# Designing a minibinder for a tetracycline repressor-like domain

A phenylalanine stands out among the leucines, isoleucines and valines of a largely helical site on the tetracyclin repressor-like C-terminal domain-containing protein of Paenibacillus soyae. The binder is a 93-residue helical miniprotein.

Target: MPQIESSMPRFHQPLQLARNTAVEADDGYLALREDAVAAHGRFAALIQSILDKGVDNGELQPDMGTEAVASFIVSSIEGGVMSSRLTQDNKHVEFVIQHIGLVLSAYKIRD

Starting binder: NEIEKYEKKVEKQAKGTDHSAVDKLIKLAYMTMLAYYILEEVKKETDDDPDEIMKKAVKKVKKIFKKVKGDAIDEDEIEAFIAYIPVLFVLLN

Predicted starting complex, target first:
Amino acid sequence: MPQIESSMPRFHQPLQLARNTAVEADDGYLALREDAVAAHGRFAALIQSILDKGVDNGELQPDMGTEAVASFIVSSIEGGVMSSRLTQDNKHVEFVIQHIGLVLSAYKIRD
Amino acid sequence: NEIEKYEKKVEKQAKGTDHSAVDKLIKLAYMTMLAYYILEEVKKETDDDPDEIMKKAVKKVKKIFKKVKGDAIDEDEIEAFIAYIPVLFVLLN
């Protein structure tokens, strides 16, 4: 049996895996879905960890609900991107980015 | 053009920052826009198949992200973001 090369870049595979999970007609859906779910979860957890540190440091309100806000941010970015592609107008994702700052400002601890 | 605009926005955002969570998240949001425009440019440069377009775009995103992340975003954080980029790009296709 020939040996399998392990020098391939790790990122060339995620496109096919993520694409299969985004196209729900793929029979390999469950295994590829799990990889996409894990990557999405790591990103949401990154955002939540940054928010949690902001709470711990006294920057952000302790009752803001960092898991929910992280989920909102990720979902809003994805929705803004999809709307921009659908309408062929990038203003929608630009609006999302602008409003992320406004949303976070609402949770800042006031002096 | 848009890539250069967002590279500058990312570099200026949270520059020399001490750990503001809000400033750091705005920087990540600008980096998402940077990744979006990198994919758009790669799609325009070639009629390669979708897998090759994605490989080129992710490779370019990784290189540019590590250049512009500055001190505000550490290596573990940037790797988690880069791992998400293919998922976001598939949602775009």

Every structure and outcome here is a computed prediction, not a laboratory measurement. Each candidate makes replacements in the incumbent, the best binder so far, and is compared with it. Replacements carry forward only when the candidate becomes the incumbent.

## The faces of binder helices 2 and 4

Binder Leu25 nestles among target Ile47, Ile50, Leu51 and Leu104, Glu79 grazes target Arg42, and Leu91 meets target Glu78. How do L25F, E79V and L91M alter the interaction?

The predicted interaction is diminished. Phe25 turns toward target Ile73 and Ile100, Met91 moves to target Tyr29 and Leu32, and the binder shifts. The ring may fit poorly in leucine's place.

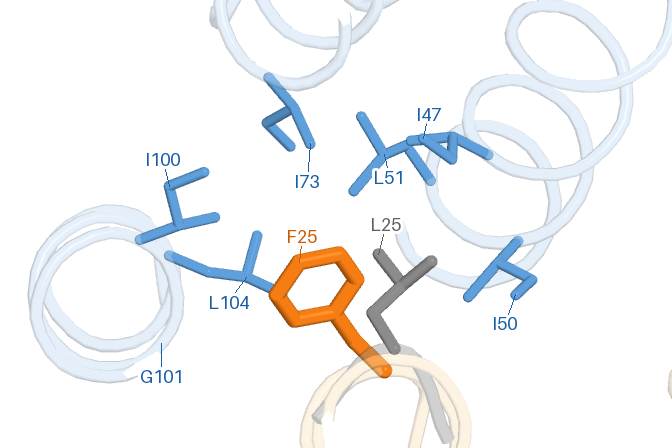
L25F near target Ile47, Ile50, Ile73 and Leu104, with the old side chain gray, the new one orange and target residues blue. Here and below, any dashes link polar atoms that lie close in one sampled model; the discussion ignores those that don't recur across predictions.

Binder Tyr36 lies against target Val81 and hydrogen-bonds to target Asn90, Val90 touches target Ala18, and Met54 has no steady partner. Do Y36W, M54R and V90D cost any binding?

Yes, predicted binding falls. Trp36 reaches target Arg85 but drops the hydrogen bond, and Asp90 loses contact. Either loss could matter.

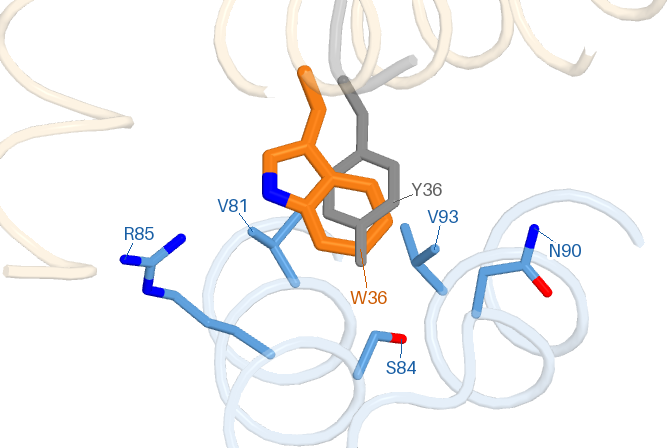
Y36W beside target Val81, Arg85 and Asn90.

Binder Leu25 fills its pocket, Val87 touches target Ala36, and Leu92 rests on target Val81 and Arg85. True or false: L25F, V87Q and L92G strengthen binding?

False; predicted binding is far weaker. Phe25 again leaves target Ile50 and Leu51, Gln87 adds target His40, and Gly92 only brushes Arg85. Removing one leucine probably compounds a poor substitute for the other.

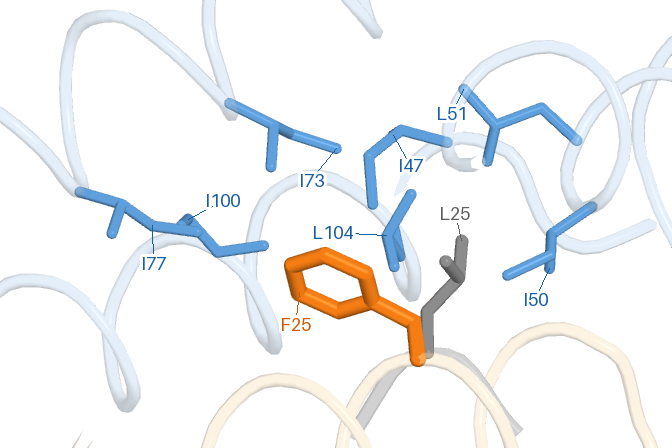
L25F among target Ile47, Ile73, Ile100 and Leu104.

Binder Ile26 touches target Gly101, Phe81 meets target Phe43, and Ile82 makes no steady contact. Does the I26V, F81Y, I82T candidate bind more or less avidly?

Less avidly, in the model. Val26 nearly loses Gly101, while Tyr81 adds target Leu46. Its hydroxyl may suit these nonpolar neighbours poorly.

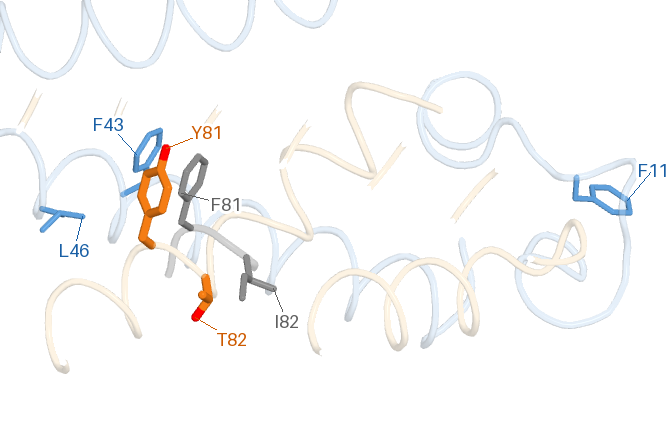
F81Y and I82T near target Phe43 and Leu46.

## Around target Ile97 and Phe43

Binder Ala29 touches target Ile97, Pro86 grazes target Ala18, and Asp51 has no steady partner. What do A29L, D51E and P86K do to the interaction?

They are predicted to enhance it, and this candidate becomes the incumbent. Leu29 extends to target Ile100, and Lys86 forms a salt bridge with target Asp35. Fuller nonpolar packing, the charge pair or both could be responsible.

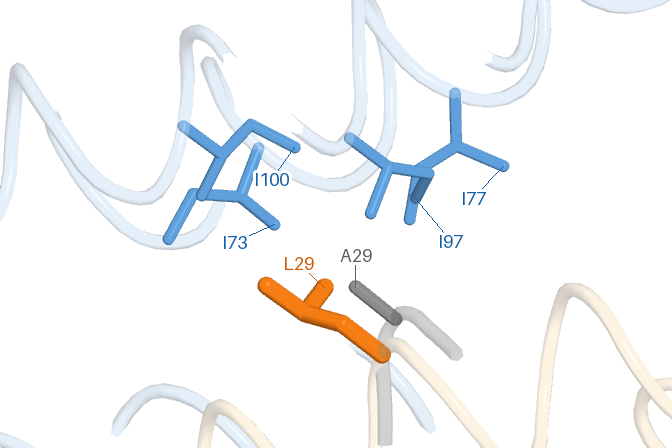
A29L beside target Ile97 and Ile100.

Binder Ala80 touches target Arg42, and Met54 makes no steady contact. Binder Tyr84 lies among target His40, Phe43 and Val74, hydrogen-bonding to Glu78. Is there a cost to M54A, A80I and Y84W?

No, predicted binding improves, giving a new incumbent. Ile80 adds target Phe43 and Leu46, while Trp84 trades His40 for target Ile77 and keeps the hydrogen bond. Together they plausibly enclose Phe43 better.

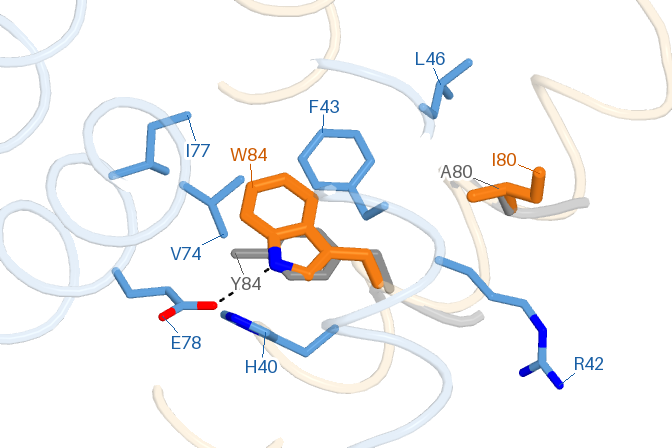
Y84W and A80I around target Phe43, Leu46, Ile77 and Glu78.

Binder Val22 touches target Leu104 and Lys108, Ile38 has no steady partner, and Trp84 meets target Phe43, Val74, Ile77 and Glu78. True or false: V22Y, I38T and W84Y tighten binding?

False; modelled binding is essentially unchanged. Tyr22 adds target Ser105, and Tyr84 retains the bond to Glu78. Either aromatic seems workable at 84.

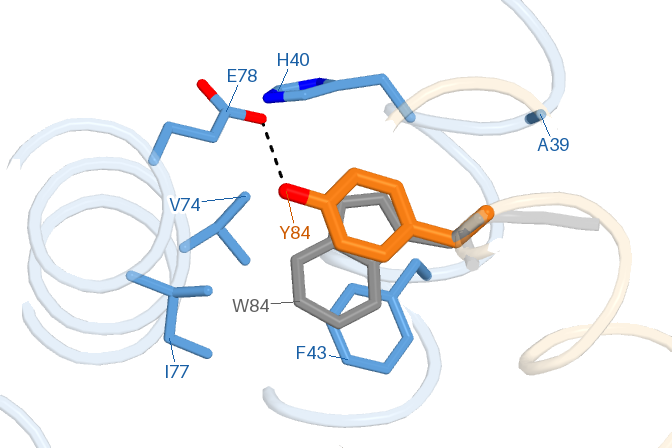
W84Y near target His40, Phe43, Val74 and Glu78.

## The polar rim and nonpolar centre

Binder Tyr6 hydrogen-bonds to target Glu94. Binder Ala21 and Val22 touch target Ile50 and Leu104 respectively, and both backbones bond to target Glu59. Is binding more or less avid with Y6H, A21R and V22W?

It is predicted to be far less avid. His6 loses Glu94, Arg21 reaches target Lys53 and Gly54, and binder Ser20 and Trp22 lack their bonds to Glu59. Crowding there, plus the lost tyrosine, may explain it.

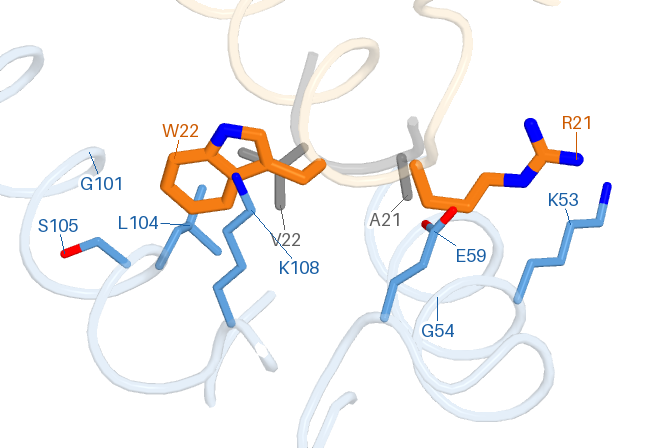
V22W and A21R near target Lys53, Glu59, Leu104 and Lys108.

Binder Glu77 touches target Leu46, Ile80 spans target Arg42, Phe43 and Leu46, and Leu88 meets target Glu78. How do E77R, I80L and L88D affect the interaction?

The computed interaction is greatly diminished. Arg77 keeps Leu46, but Leu80 holds only Arg42, and Asp88 sits beside Glu78. Charge repulsion and thinner packing are likely causes.

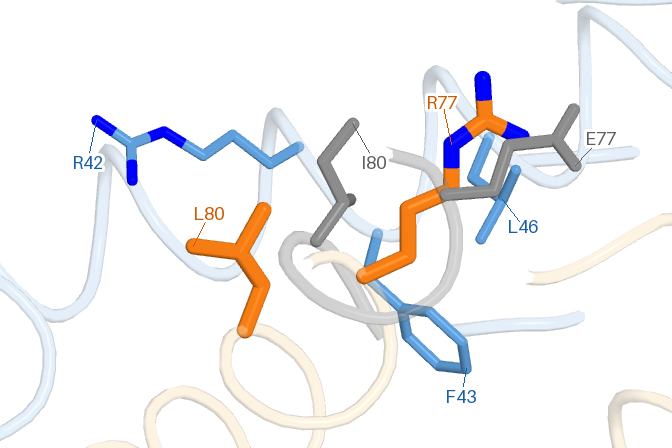
I80L and E77R beside target Arg42, Phe43 and Leu46.

Binder Leu25 occupies the pocket by target Ile47, while Glu40 and Asn93 lack steady contacts. Do L25R, E40R and N93D sacrifice binding?

Yes, the predicted loss is large, and the model cannot place the binder reliably. Forcing arginine's charge into a nonpolar pocket is the likeliest cause.

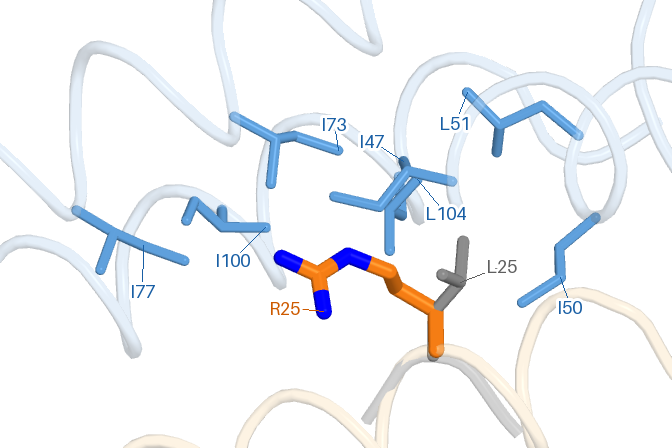
L25R with target Ile47, Ile50, Leu51 and Leu104.

Binder Lys43 sits near the like-charged target Arg85, Trp84 spans target Phe43 to Glu78, and Val90 now has no steady partner. True or false: K43A, W84L and V90N improve binding?

False; predicted binding weakens. Ala43 removes the repulsion, but Leu84 reaches only target Ala39 and Phe43. Leucine may be too small to replace the ring.

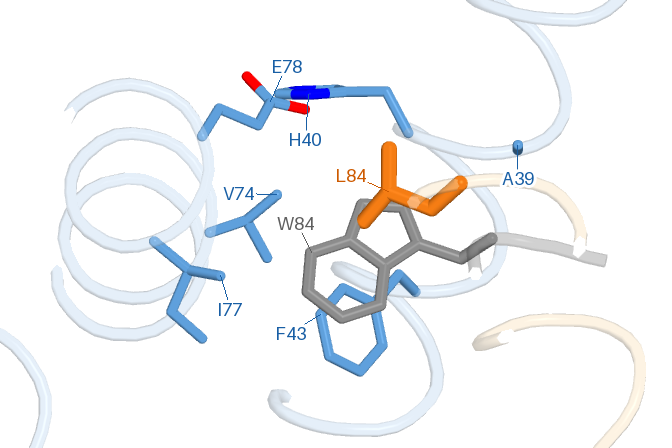
W84L near target Ala39, Phe43 and Glu78.

Binder Met33 covers target Val93, Glu94 and Ile97, Tyr37 touches target Asn90 and bonds to Glu94, and Ile80 sits by target Phe43. Do M33A, Y37F and I80V make binding more or less avid?

It is predicted to be about equally avid. Ala33 barely makes contact and Phe37 loses the bond, but Val80 keeps isoleucine's partners. The binder shifts, and a new salt bridge from its Lys5 to target Glu94 may compensate.

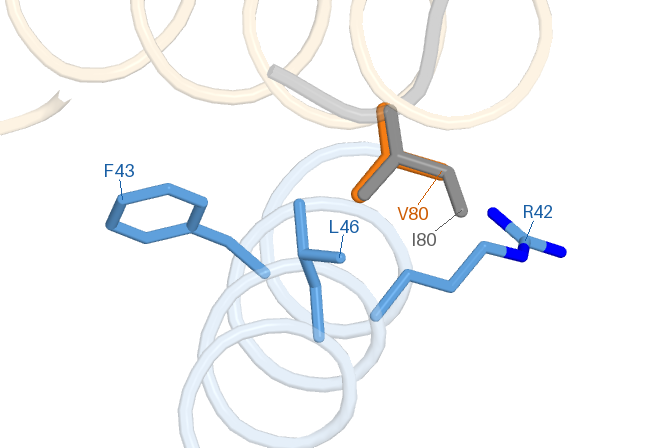
I80V against target Arg42, Phe43 and Leu46.

Binder Val22 touches target Leu104 and Lys108, Phe81 meets target Phe43, and Pro50 has no steady partner. What effect do V22T, P50Q and F81Y have?

The modelled interaction is diminished. Thr22 adds a hydrogen bond to target Glu59, but Tyr81 only skims Phe43 and binder Tyr6 loses target Glu94. Both candidates with F81Y fare worse, which casts suspicion on it without isolating it.

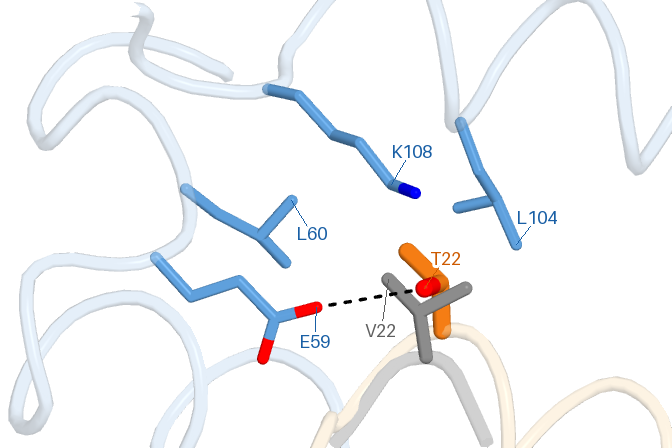
V22T near target Glu59, Leu104 and Lys108.

Binder Val22 bonds through its backbone to target Glu59, Lys24 touches target Ile50, and Leu25 fills the neighbouring pocket. Do V22A, K24R and L25D carry a cost?

Yes, predicted binding drops sharply. Ala22 loses Glu59, and Arg24 and Asp25 touch only Ile50. A short, charged side chain probably leaves the pocket unfilled.

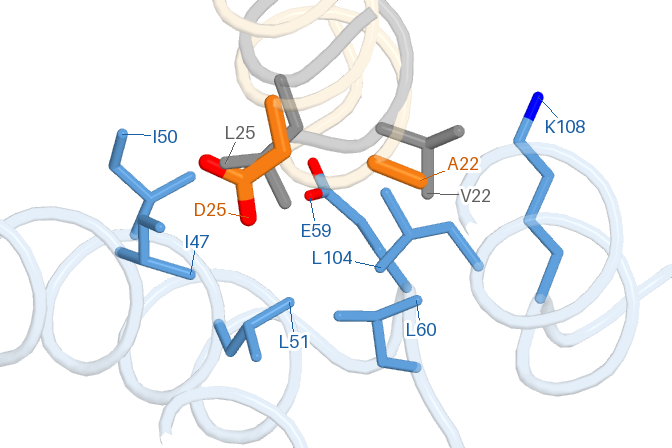
L25D and V22A near target Ile50, Glu59, Leu104 and Lys108.

## The Glu94 flank and the helix edges

Binder Met33 covers target Val93, Glu94 and Ile97, Lys43 neighbours target Arg85, and Glu77 touches target Leu46. True or false: M33V, K43Q and E77L strengthen binding?

False; computed binding is much weaker. Gln43 bonds to Arg85, but Val33 keeps only Ile97, Leu77 grazes Leu46, and the shifted binder's Trp84 loses its bond to target Glu78. Since an earlier candidate tolerates Ala33, lost bulk alone is an unconvincing explanation.

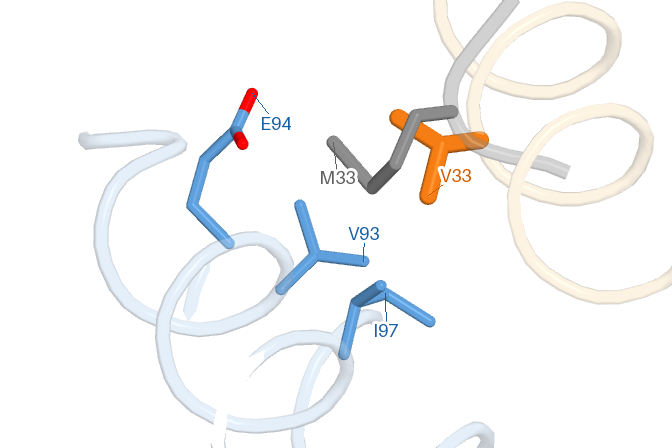
M33V beside target Val93, Glu94 and Ile97.

Binder Glu2 lies near the like-charged target Glu94, Tyr6 bonds to that residue, and Val90 lacks steady contact. Does the E2H, Y6W, V90A candidate bind more or less avidly?

About equally, by prediction. His2 has no steady partner and Trp6 only brushes Glu94. Relieved repulsion may offset the lost bond, or both may matter little.

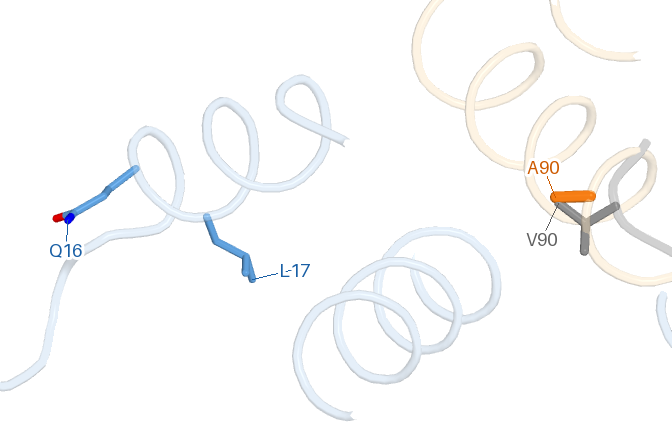
V90A near target Gln16 and Leu17.

Binder Val22 and Trp84 hydrogen-bond to target Glu59 and Glu78 respectively, and Leu92 rests on target Val81 and Arg85. How do V22F, W84F and L92M change the interaction?

The predicted interaction is largely unaltered. Both bonds go, but Phe22 adds target Ser105, Phe84 preserves tryptophan's packing, and Met92 holds Val81. At 84, the ring appears more important than the bond.

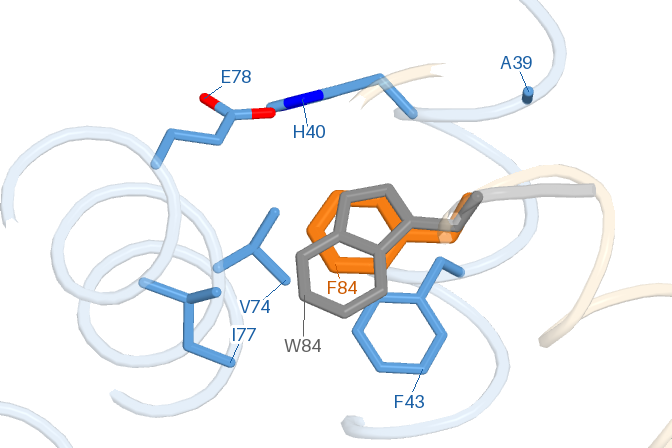
W84F among target Phe43, Val74, Ile77 and Glu78.

Binder Glu2 neighbours target Glu94, Leu28 skims target Ile47 and Ile50, and Glu40 has no steady partner. Do E2Y, L28V and E40Q cost anything?

No, predicted binding holds about level. Tyr2 makes no steady contact, Val28 meets target Phe43, and Gln40 grazes target Asn90. These positions seem permissive.

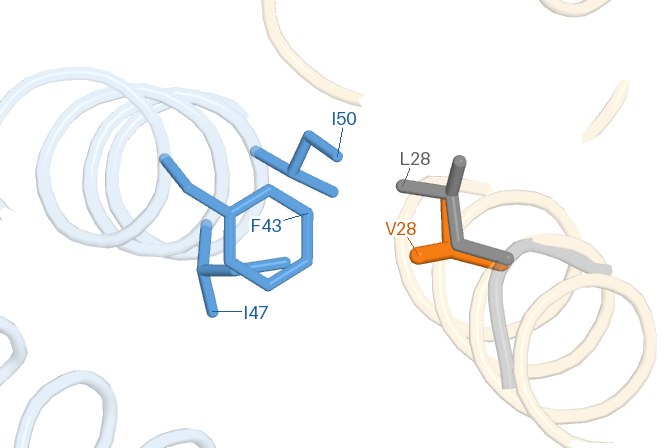
L28V near target Phe43, Ile47 and Ile50.

## What the target wants

The best design carries A29L, D51E, M54A, A80I, Y84W and P86K. Its modelled interface is confident, and it is predicted to bind better than the start.

Final binder: NEIEKYEKKVEKQAKGTDHSAVDKLIKLLYMTMLAYYILEEVKKETDDDPEEIAKKAVKKVKKIFKKVKGDAIDEDEIEIFIAWIKVLFVLLN

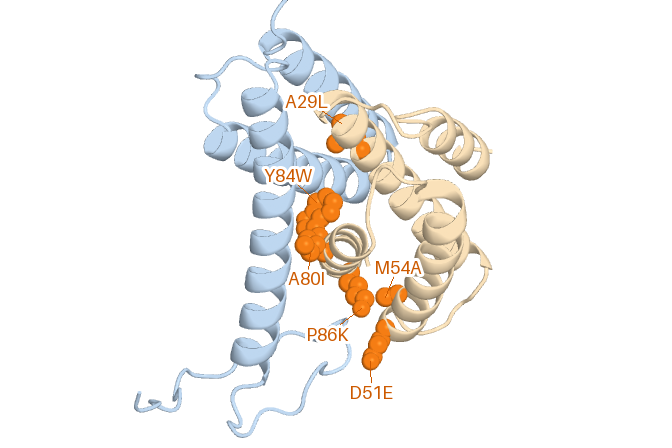
The final complex, with the target pale blue, the binder pale orange and side chains that differ from the start as orange spheres.

Because replacements come in groups, preferences at single positions are inferences. The predictions favor nonpolar packing from binder helices 2 and 4: leucine at 25 in the pocket of target Ile47, Ile50, Leu51 and Leu104, and leucine at 29 against target Ile97 and Ile100. Around target Phe43, they favor isoleucine or valine at binder position 80, phenylalanine at 81 and an aromatic ring at 84.

At the rim, they favor keeping binder Ala21 near target Glu59, Tyr36 by target Asn90, and leucine or methionine at 92 against target Val81. They disfavor charge or phenylalanine at binder position 25, tyrosine at 81, leucine at 84, glycine at 92, and an acid at 88 beside target Glu78.